Student: How does a binder grip a site where greasy side chains and exposed loop backbone lie among charged lysines? The target is an archaeal DUF2769 domain-containing protein.

Its sequence is: MPKDMTFEKTMEAMSKMSPEEMKNTIAELTKMCICGKCPSYKGTGEKRLLFCATGKSTLIKNEKGCLCPTCPVTEKIGLRWIYYCTKGSGKEQSGM

The starting 90-residue minibinder is: SLERQIEEILEGIRRVMSDPWQKEAIAEMARFKGISVEEYARLFFPKFFRMELERRGLPDDDSDEELDKIYAPFAAEMARREAEERRRNQ

Predicted complex (target, then binder):
């Protein structure tokens, strides 16, 4: 089947945003983020969200389960990976 | 080998079905979304499988319909286990 390129198209669109547009986009995505409910997140002391866009955590060490497959952010920006909190952002895992 | 990598992905799915932490997280997300645990799991498992294929650089040859058919029994079983656990914890 043809590979879905939604993530790549989204990254291209984001690369053209003004600083204010990017700030608003990150705020909107953070509101949709469900990392706070994740078994791997709970009890780690981590306060950041949106690892898929902002990079891995320095506090989350154990992969105890991942809710990202059905996270609203995943669908909105076409993410295709898992465990961004321990493995890196979508951009990092894509090789971009 | 491809066969070994597929088996590793399936083992991850089995862990979600049996791990108390992951079952509770799934139940909480189902409540948050306003859908049943079974319906949430039917959405979750095919996406988990596809994302593992992508992470491992493996071919993604199945349609959404094929994966739903494959994972519907897993979702039903997970919902059954969650309901049973809930009854014990009343």
């Amino acid at each position: 089947m043809p590979k879905d390129m939604t993530f790549e198209k989204t990254m291209e669109a984001m690369s053209k945003m003004s600083p204010e547009e990017m700030k608003n986009t990150i705020a909107e995505l953070t509101k949709m983020c469900i990392c706070g409910k994740c078994p791997s997140y709970k009890g780690t002391g981590e306060k950041r969200l949106l690892f898929c866009a902002t990079g891995k955590s320095t506090l989350i060490k154990n992969e105890k389960g991942c809710l990202c497959p059905t996270c609203p952010v995943t669908e909105k920006i076409g993410l295709r990976w898992i465990y961004y909190c321990t493995k890196g952002s979508g951009k990092e895992q894509s090789g971009m | 080998s491809l066969e070994r990598q597929i088996e590793e992905i399936l083992e991850g799915i089995r862990r979600v079905m049996s791990d108390p932490w992951q079952k509770e997280a799934i139940a909480e997300m189902a409540r948050f979304k306003g859908i049943s645990v079974e319906e949430y799991a039917r959405l979750f498992f095919p996406k988990f499988f596809r994302m593992e294929l992508e992470r491992r650089g493996l071919p993604d040859d199945d349609s959404d319909e094929e994966l739903d058919k494959i994972y519907a029994p897993f979702a039903a079983e997970m919902a059954r286990r969650e309901a049973e656990e809930r009854r014990r914890n009343q």

Tutor: It has to bury the greasy parts while leaving polar groups with partners or water. This binder faces the site with its second and third helices. All structures and binding outcomes here are computed predictions, not measurements.

Student: The binder's W21 grazes target P39, and its F32 rests on target K37. Would W21G/F32E, in helix 2, disrupt binding?

Tutor: No, predicted binding improves greatly, making this the current lead. G21 still grazes P39, while E32 forms a salt bridge with K37. Binder Q22 gains a hydrogen bond to the target's C66 backbone, and binder F44 reaches target L67. Pairing the lysine with an acid plausibly helps, though the swaps aren't tested separately.

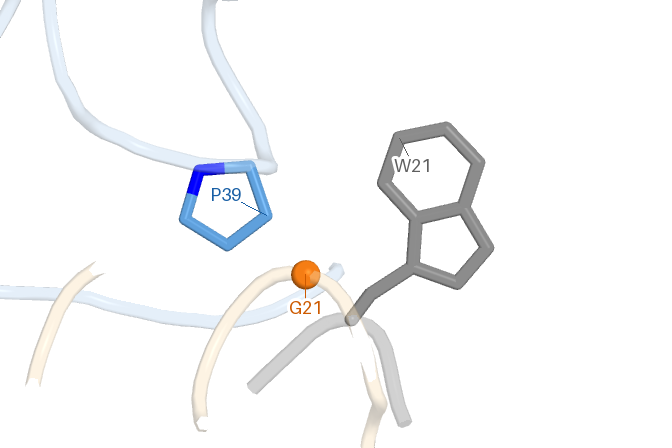
W21G beside target P39, with the old side chain gray, the new residue orange and the target blue. Each close-up shows one of several predicted models, with close polar atoms joined by dashes; the discussion ignores those that don't recur across predictions.

Student: In helix 3, F44 touches target L67, P69 and T70, and M51 touches target P69, R80, W81 and I82. Does F44L/M51D reduce binding?

Tutor: No, predicted binding holds, and the current lead stays. L44 keeps L67 and P69, while D51 keeps only I82 but pairs with target K87. The new salt bridge may offset lost packing.

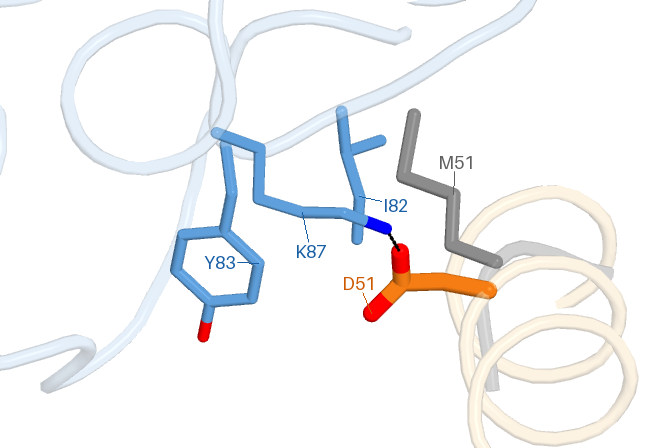
M51D near target I82, Y83 and K87, with the old binder laid onto the new pose.

Student: Besides its backbone bond, binder Q22 touches target P39 and G65; binder A41 has no steady contact. Does Q22T/A41S outperform the current lead?

Tutor: No, it is predicted to underperform by a wide margin. T22 lies against target L67 instead, and S41 stays out of contact. Threonine is probably too short to make glutamine's hydrogen bond.

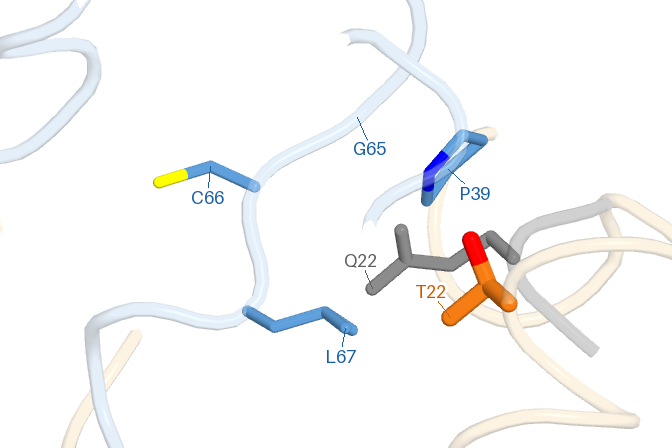
Q22T with target P39, G65, C66 and L67.

Student: The binder's loop residue D19 grazes target P39 and K64, and its E52 grazes target I82. Its E54 pairs with target K3 and R80 and touches W81. What do you predict for D19N/E52A/E54L?

Tutor: Probably weaker engagement. N19 bonds to the K64 backbone, A52 makes no steady contact, and L54 rests on R80 and W81. Losing both of E54's salt bridges may outweigh the gains, which include one between binder R55 and target E63.

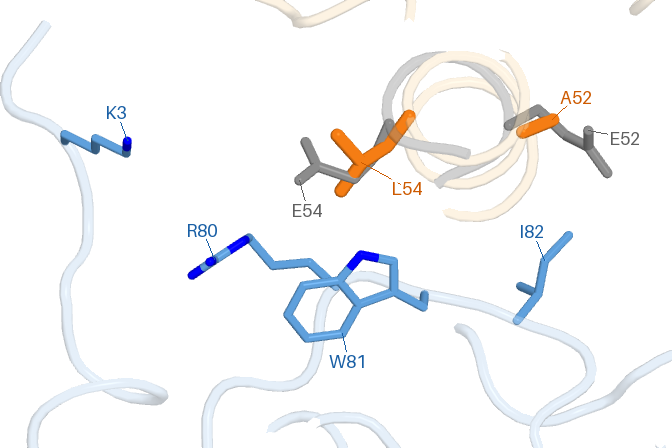
E54L and E52A with target K3, R80, W81 and I82.

Student: What does D19F alone do, replacing that light contact with target P39 and K64?

Tutor: Modelled binding becomes weaker. F19 settles against K64, while binder E28 loses its packing against target K37. These contacts don't clearly explain the drop.

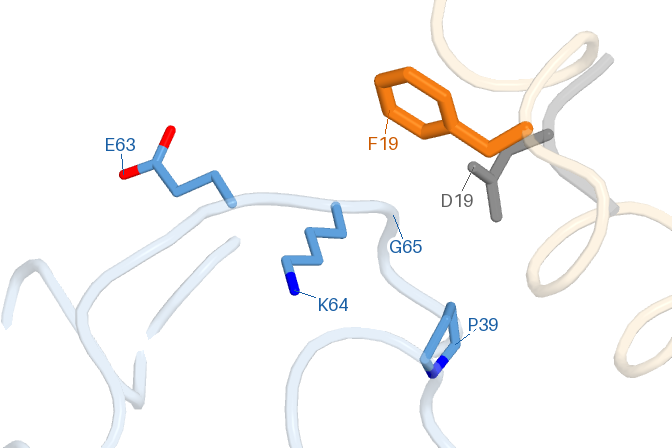
D19F with target P39, E63, K64 and G65.

Student: Binder L43 only brushes target T70, beside F44 on the target's L67, P69 and T70 patch. Is binding gained or reduced with L43G/F44I?

Tutor: Greatly reduced, in the prediction. No reliable pose emerges, so there are no contacts to read. Glycine may loosen helix 3, and isoleucine, which branches near the backbone, may fit poorly.

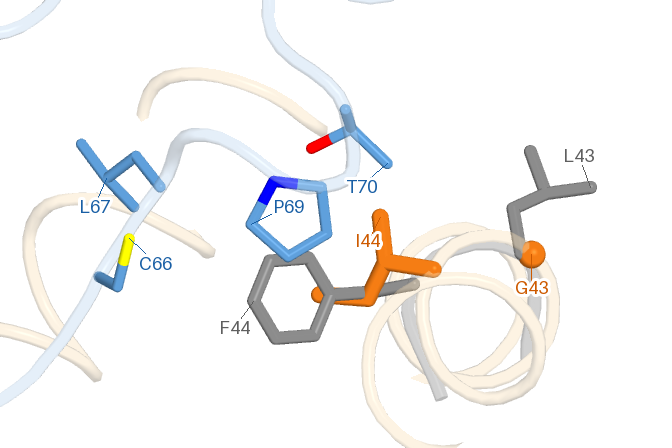
F44I and L43G laid onto the earlier pose, with target C66, L67, P69 and T70.

Student: Binder Q22 bonds to target C66, A25 touches target L67, and V37 has no steady contact. Would Q22V/A25L/V37A disrupt binding?

Tutor: Yes, predicted binding is badly disrupted. The pose shifts, with V22 on target P39 and L67, and L25 on target I34 and K37. Valine's side chain cannot hydrogen-bond, and leucine may be too bulky for alanine's place.

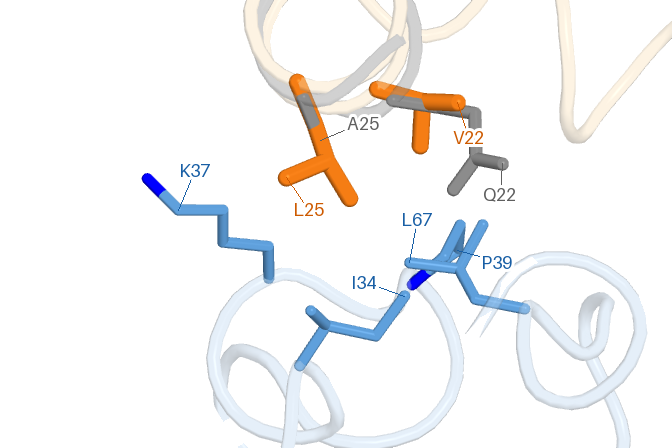
Q22V and A25L with target I34, K37, P39 and L67, the old binder laid onto the new pose.

Student: Binder P46 sits in helix 3 without steadily touching the target. Does P46R reduce binding?

Tutor: No, it increases predicted binding, and this design becomes the current lead. R46 makes no steady contact either, so the benefit may come from removing a helix-distorting proline. Elsewhere, binder E28 switches its salt bridge from target K37 to K42, and binder D19 settles against target K64.

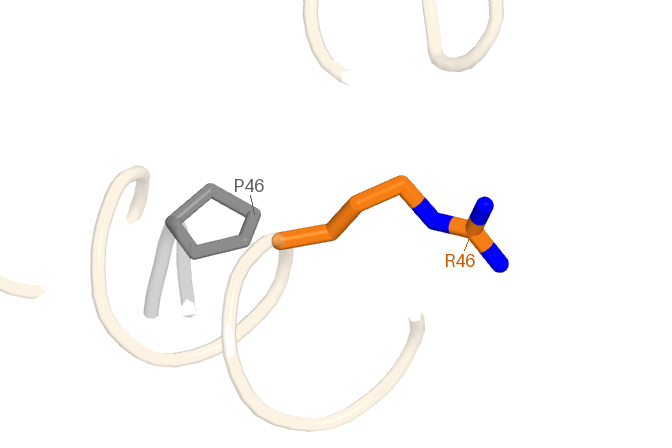
P46R, with no target residue close enough to draw.

Student: With binder E28 now paired to target K42, is it fair to say E28Q outperforms the current lead?

Tutor: No, it is expected to underperform. Q28 still hydrogen-bonds to K42. Since glutamine is similar in size but neutral, the charge itself probably matters.

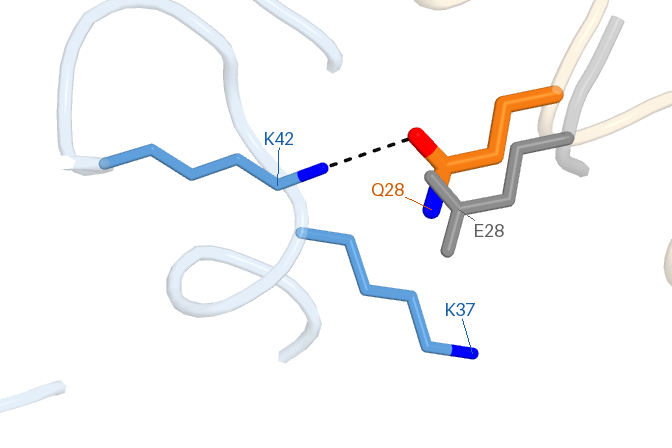
E28Q with target K37 and K42.

Student: Binder R55 lies against target R80 and W81. Predict the consequence of R55V.

Tutor: Probably much weaker engagement. V55 keeps only W81, and binder E28 returns from target K42 to K37. Losing the R80 contact may matter, as may valine's poor fit to a helical backbone.

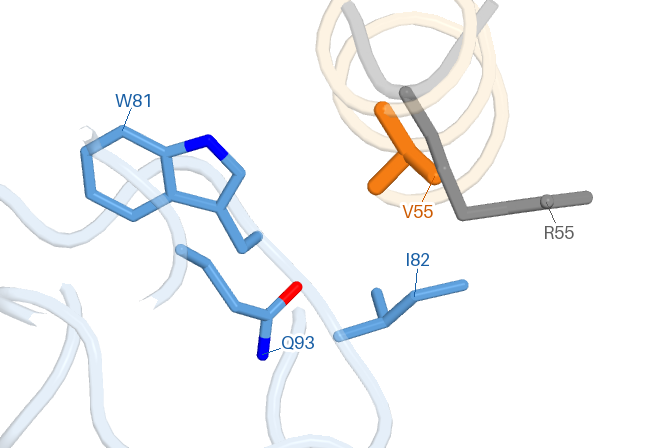
R55V with target W81, I82 and Q93, the old binder laid onto the new pose.

Student: What consequence does F44T have, where the binder's ring covers target L67, P69 and T70?

Tutor: Computed binding becomes far weaker, and the binder finds no dependable placement. Small, polar and branched near the backbone, threonine probably cannot cover this largely nonpolar patch as phenylalanine or leucine can.

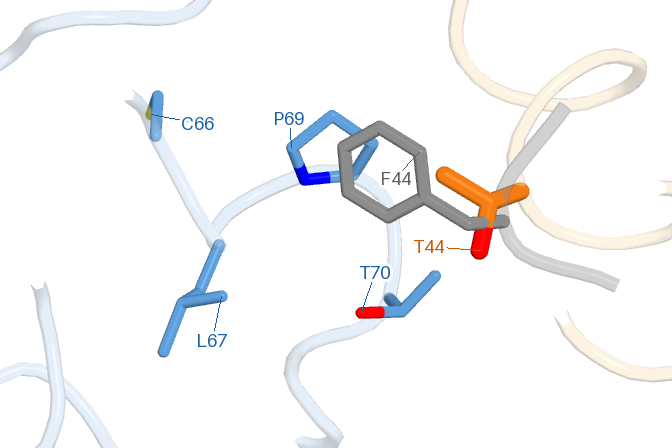
F44T with target C66, L67, P69 and T70.

Student: Binder K47 shares target P69 and T70 with F44 and pairs with target E75, while E28 pairs with target K42. Is binding gained or reduced with E28Y/F44W/K47L?

Tutor: Predicted binding is sharply reduced. Y28 leans on target K37, W44 and L47 keep P69 and T70, and W44 bonds to the target's C66 backbone. Both salt bridges and position 44's contact with target L67 vanish, and any of these losses could contribute.

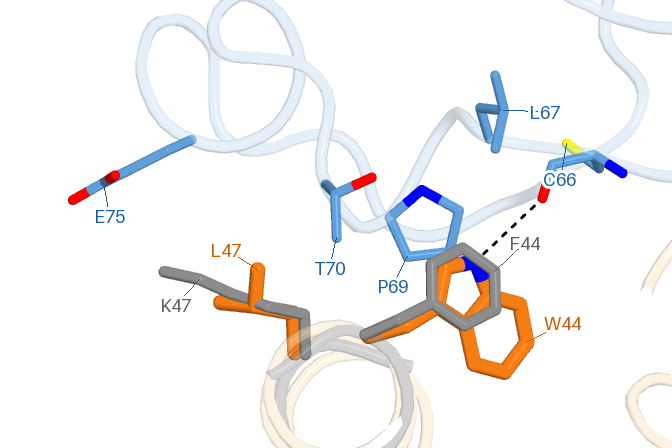
F44W and K47L with target C66, L67, P69, T70 and E75.

Student: Next to the binder's E28, which holds target K42, M29 touches target K37 and L67. Would E28T/M29E disrupt binding?

Tutor: Yes, severely, by the prediction. T28 has no steady contact, and although E29 pairs with K37, neither it nor binder F44 covers L67. The new bridge apparently cannot repay the lost one and the lost nonpolar packing.

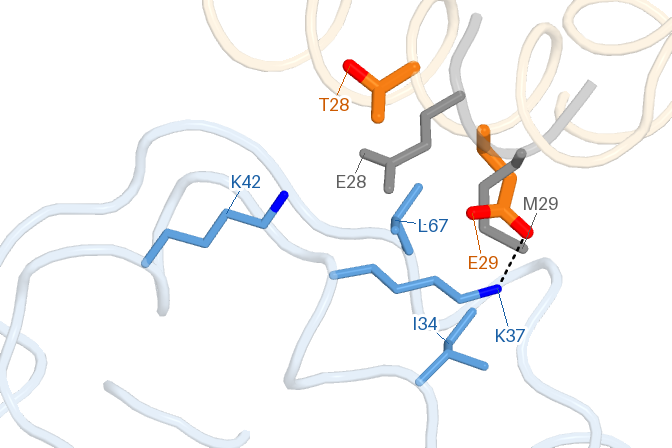
M29E and E28T with target I34, K37, K42 and L67.

Student: Take binder F44 again, on target L67, P69 and T70, and R55, on target R80 and W81. Does F44Y/R55W reduce binding?

Tutor: Yes, it reduces modelled binding. Like tryptophan, Y44 trades L67 for a bond to the target's C66 backbone. W55 only skims R80 and W81, and binder E28 loses target K42. The added hydrogen bond seems too little compensation.

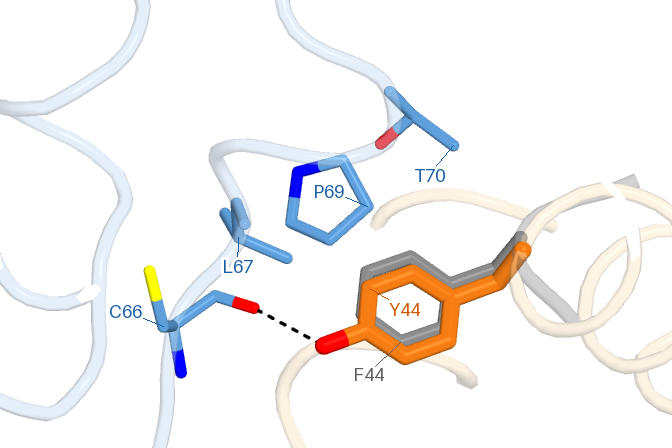
F44Y with target C66, L67, P69 and T70.

Student: Binder D19 touches target K64, L43 brushes target T70, and R55 lies on target R80 and W81. Does D19F/L43F/R55S outperform the current lead?

Tutor: Yes, it is predicted to bind better and becomes the current lead. F19 rests on K64, F43 sits against T70, and S55 keeps R80. Fuller coverage of T70 is a plausible reason, but no swap is isolated here. D19F alone fares worse on an earlier lead, so its companions or its setting probably matter.

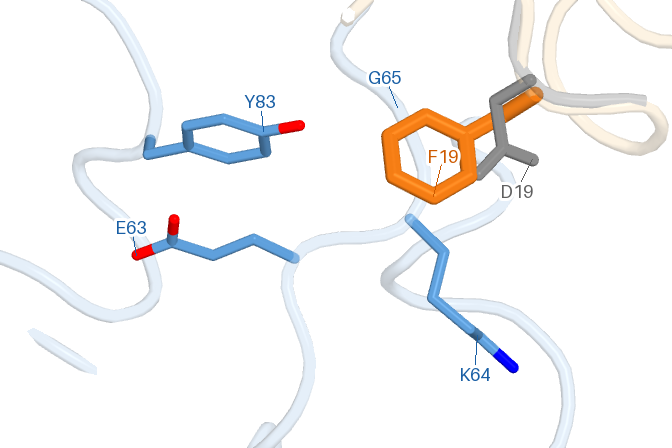
D19F with target E63, K64, G65 and Y83.

Student: Binder M29 now only skims target I34, K37 and L67, while M51 touches target P69, R80 and W81. What do you expect from M29F/M51W?

Tutor: Probably far weaker engagement. F29 presses on those same neighbours, and W51 spreads to target C68, T74, L79 and I82 as well. Yet binder E28 loses target K42, and binder K47 loses target T70. The larger rings may displace useful contacts.

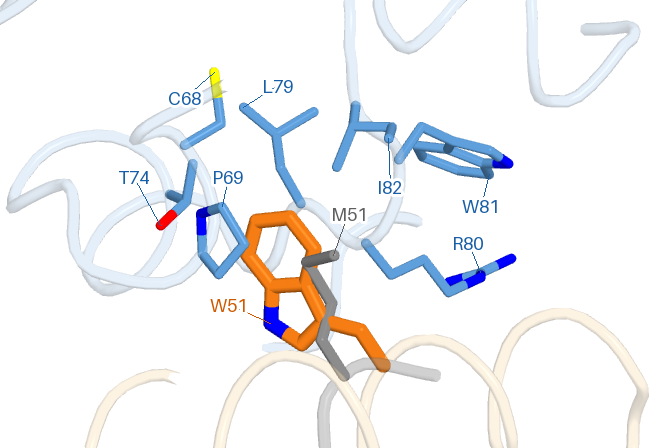
M51W with target C68, P69, T74, L79, R80, W81 and I82.

Student: Which design comes out best overall?

Tutor: The one carrying W21G/F32E, P46R and D19F/L43F/R55S. It is predicted to bind far better than the start, with a confidently modelled interface.

Its sequence is: SLERQIEEILEGIRRVMSFPGQKEAIAEMAREKGISVEEYARFFFRKFFRMELESRGLPDDDSDEELDKIYAPFAAEMARREAEERRRNQ

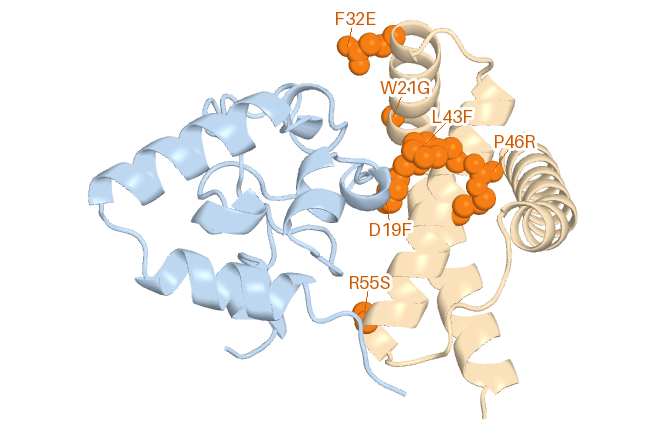
The final complex, with the target pale blue, the binder pale orange and side chains that differ from the start as orange spheres.

Student: So what does this target want from a binder?

Tutor: The predictions favor a nonpolar centre with charged partners around it. On helix 3, F44 covers target L67, P69 and T70, supported by Y40, F43 and F48, while flexible M51 reaches target R80 and W81. On helix 2, they favor glutamine at 22 for the target's C66 backbone, a small residue at 25, and acids at 28 and 32 for target K42 and K37. Binder K47 supplies the opposite charge for target E75.

They disfavor proline at 46, threonine at 44, valine at 55 and a neutral residue at 28. Designs that shorten Q22 or put larger rings at 29, 44 or 51 also fare worse, though that evidence comes from combined swaps.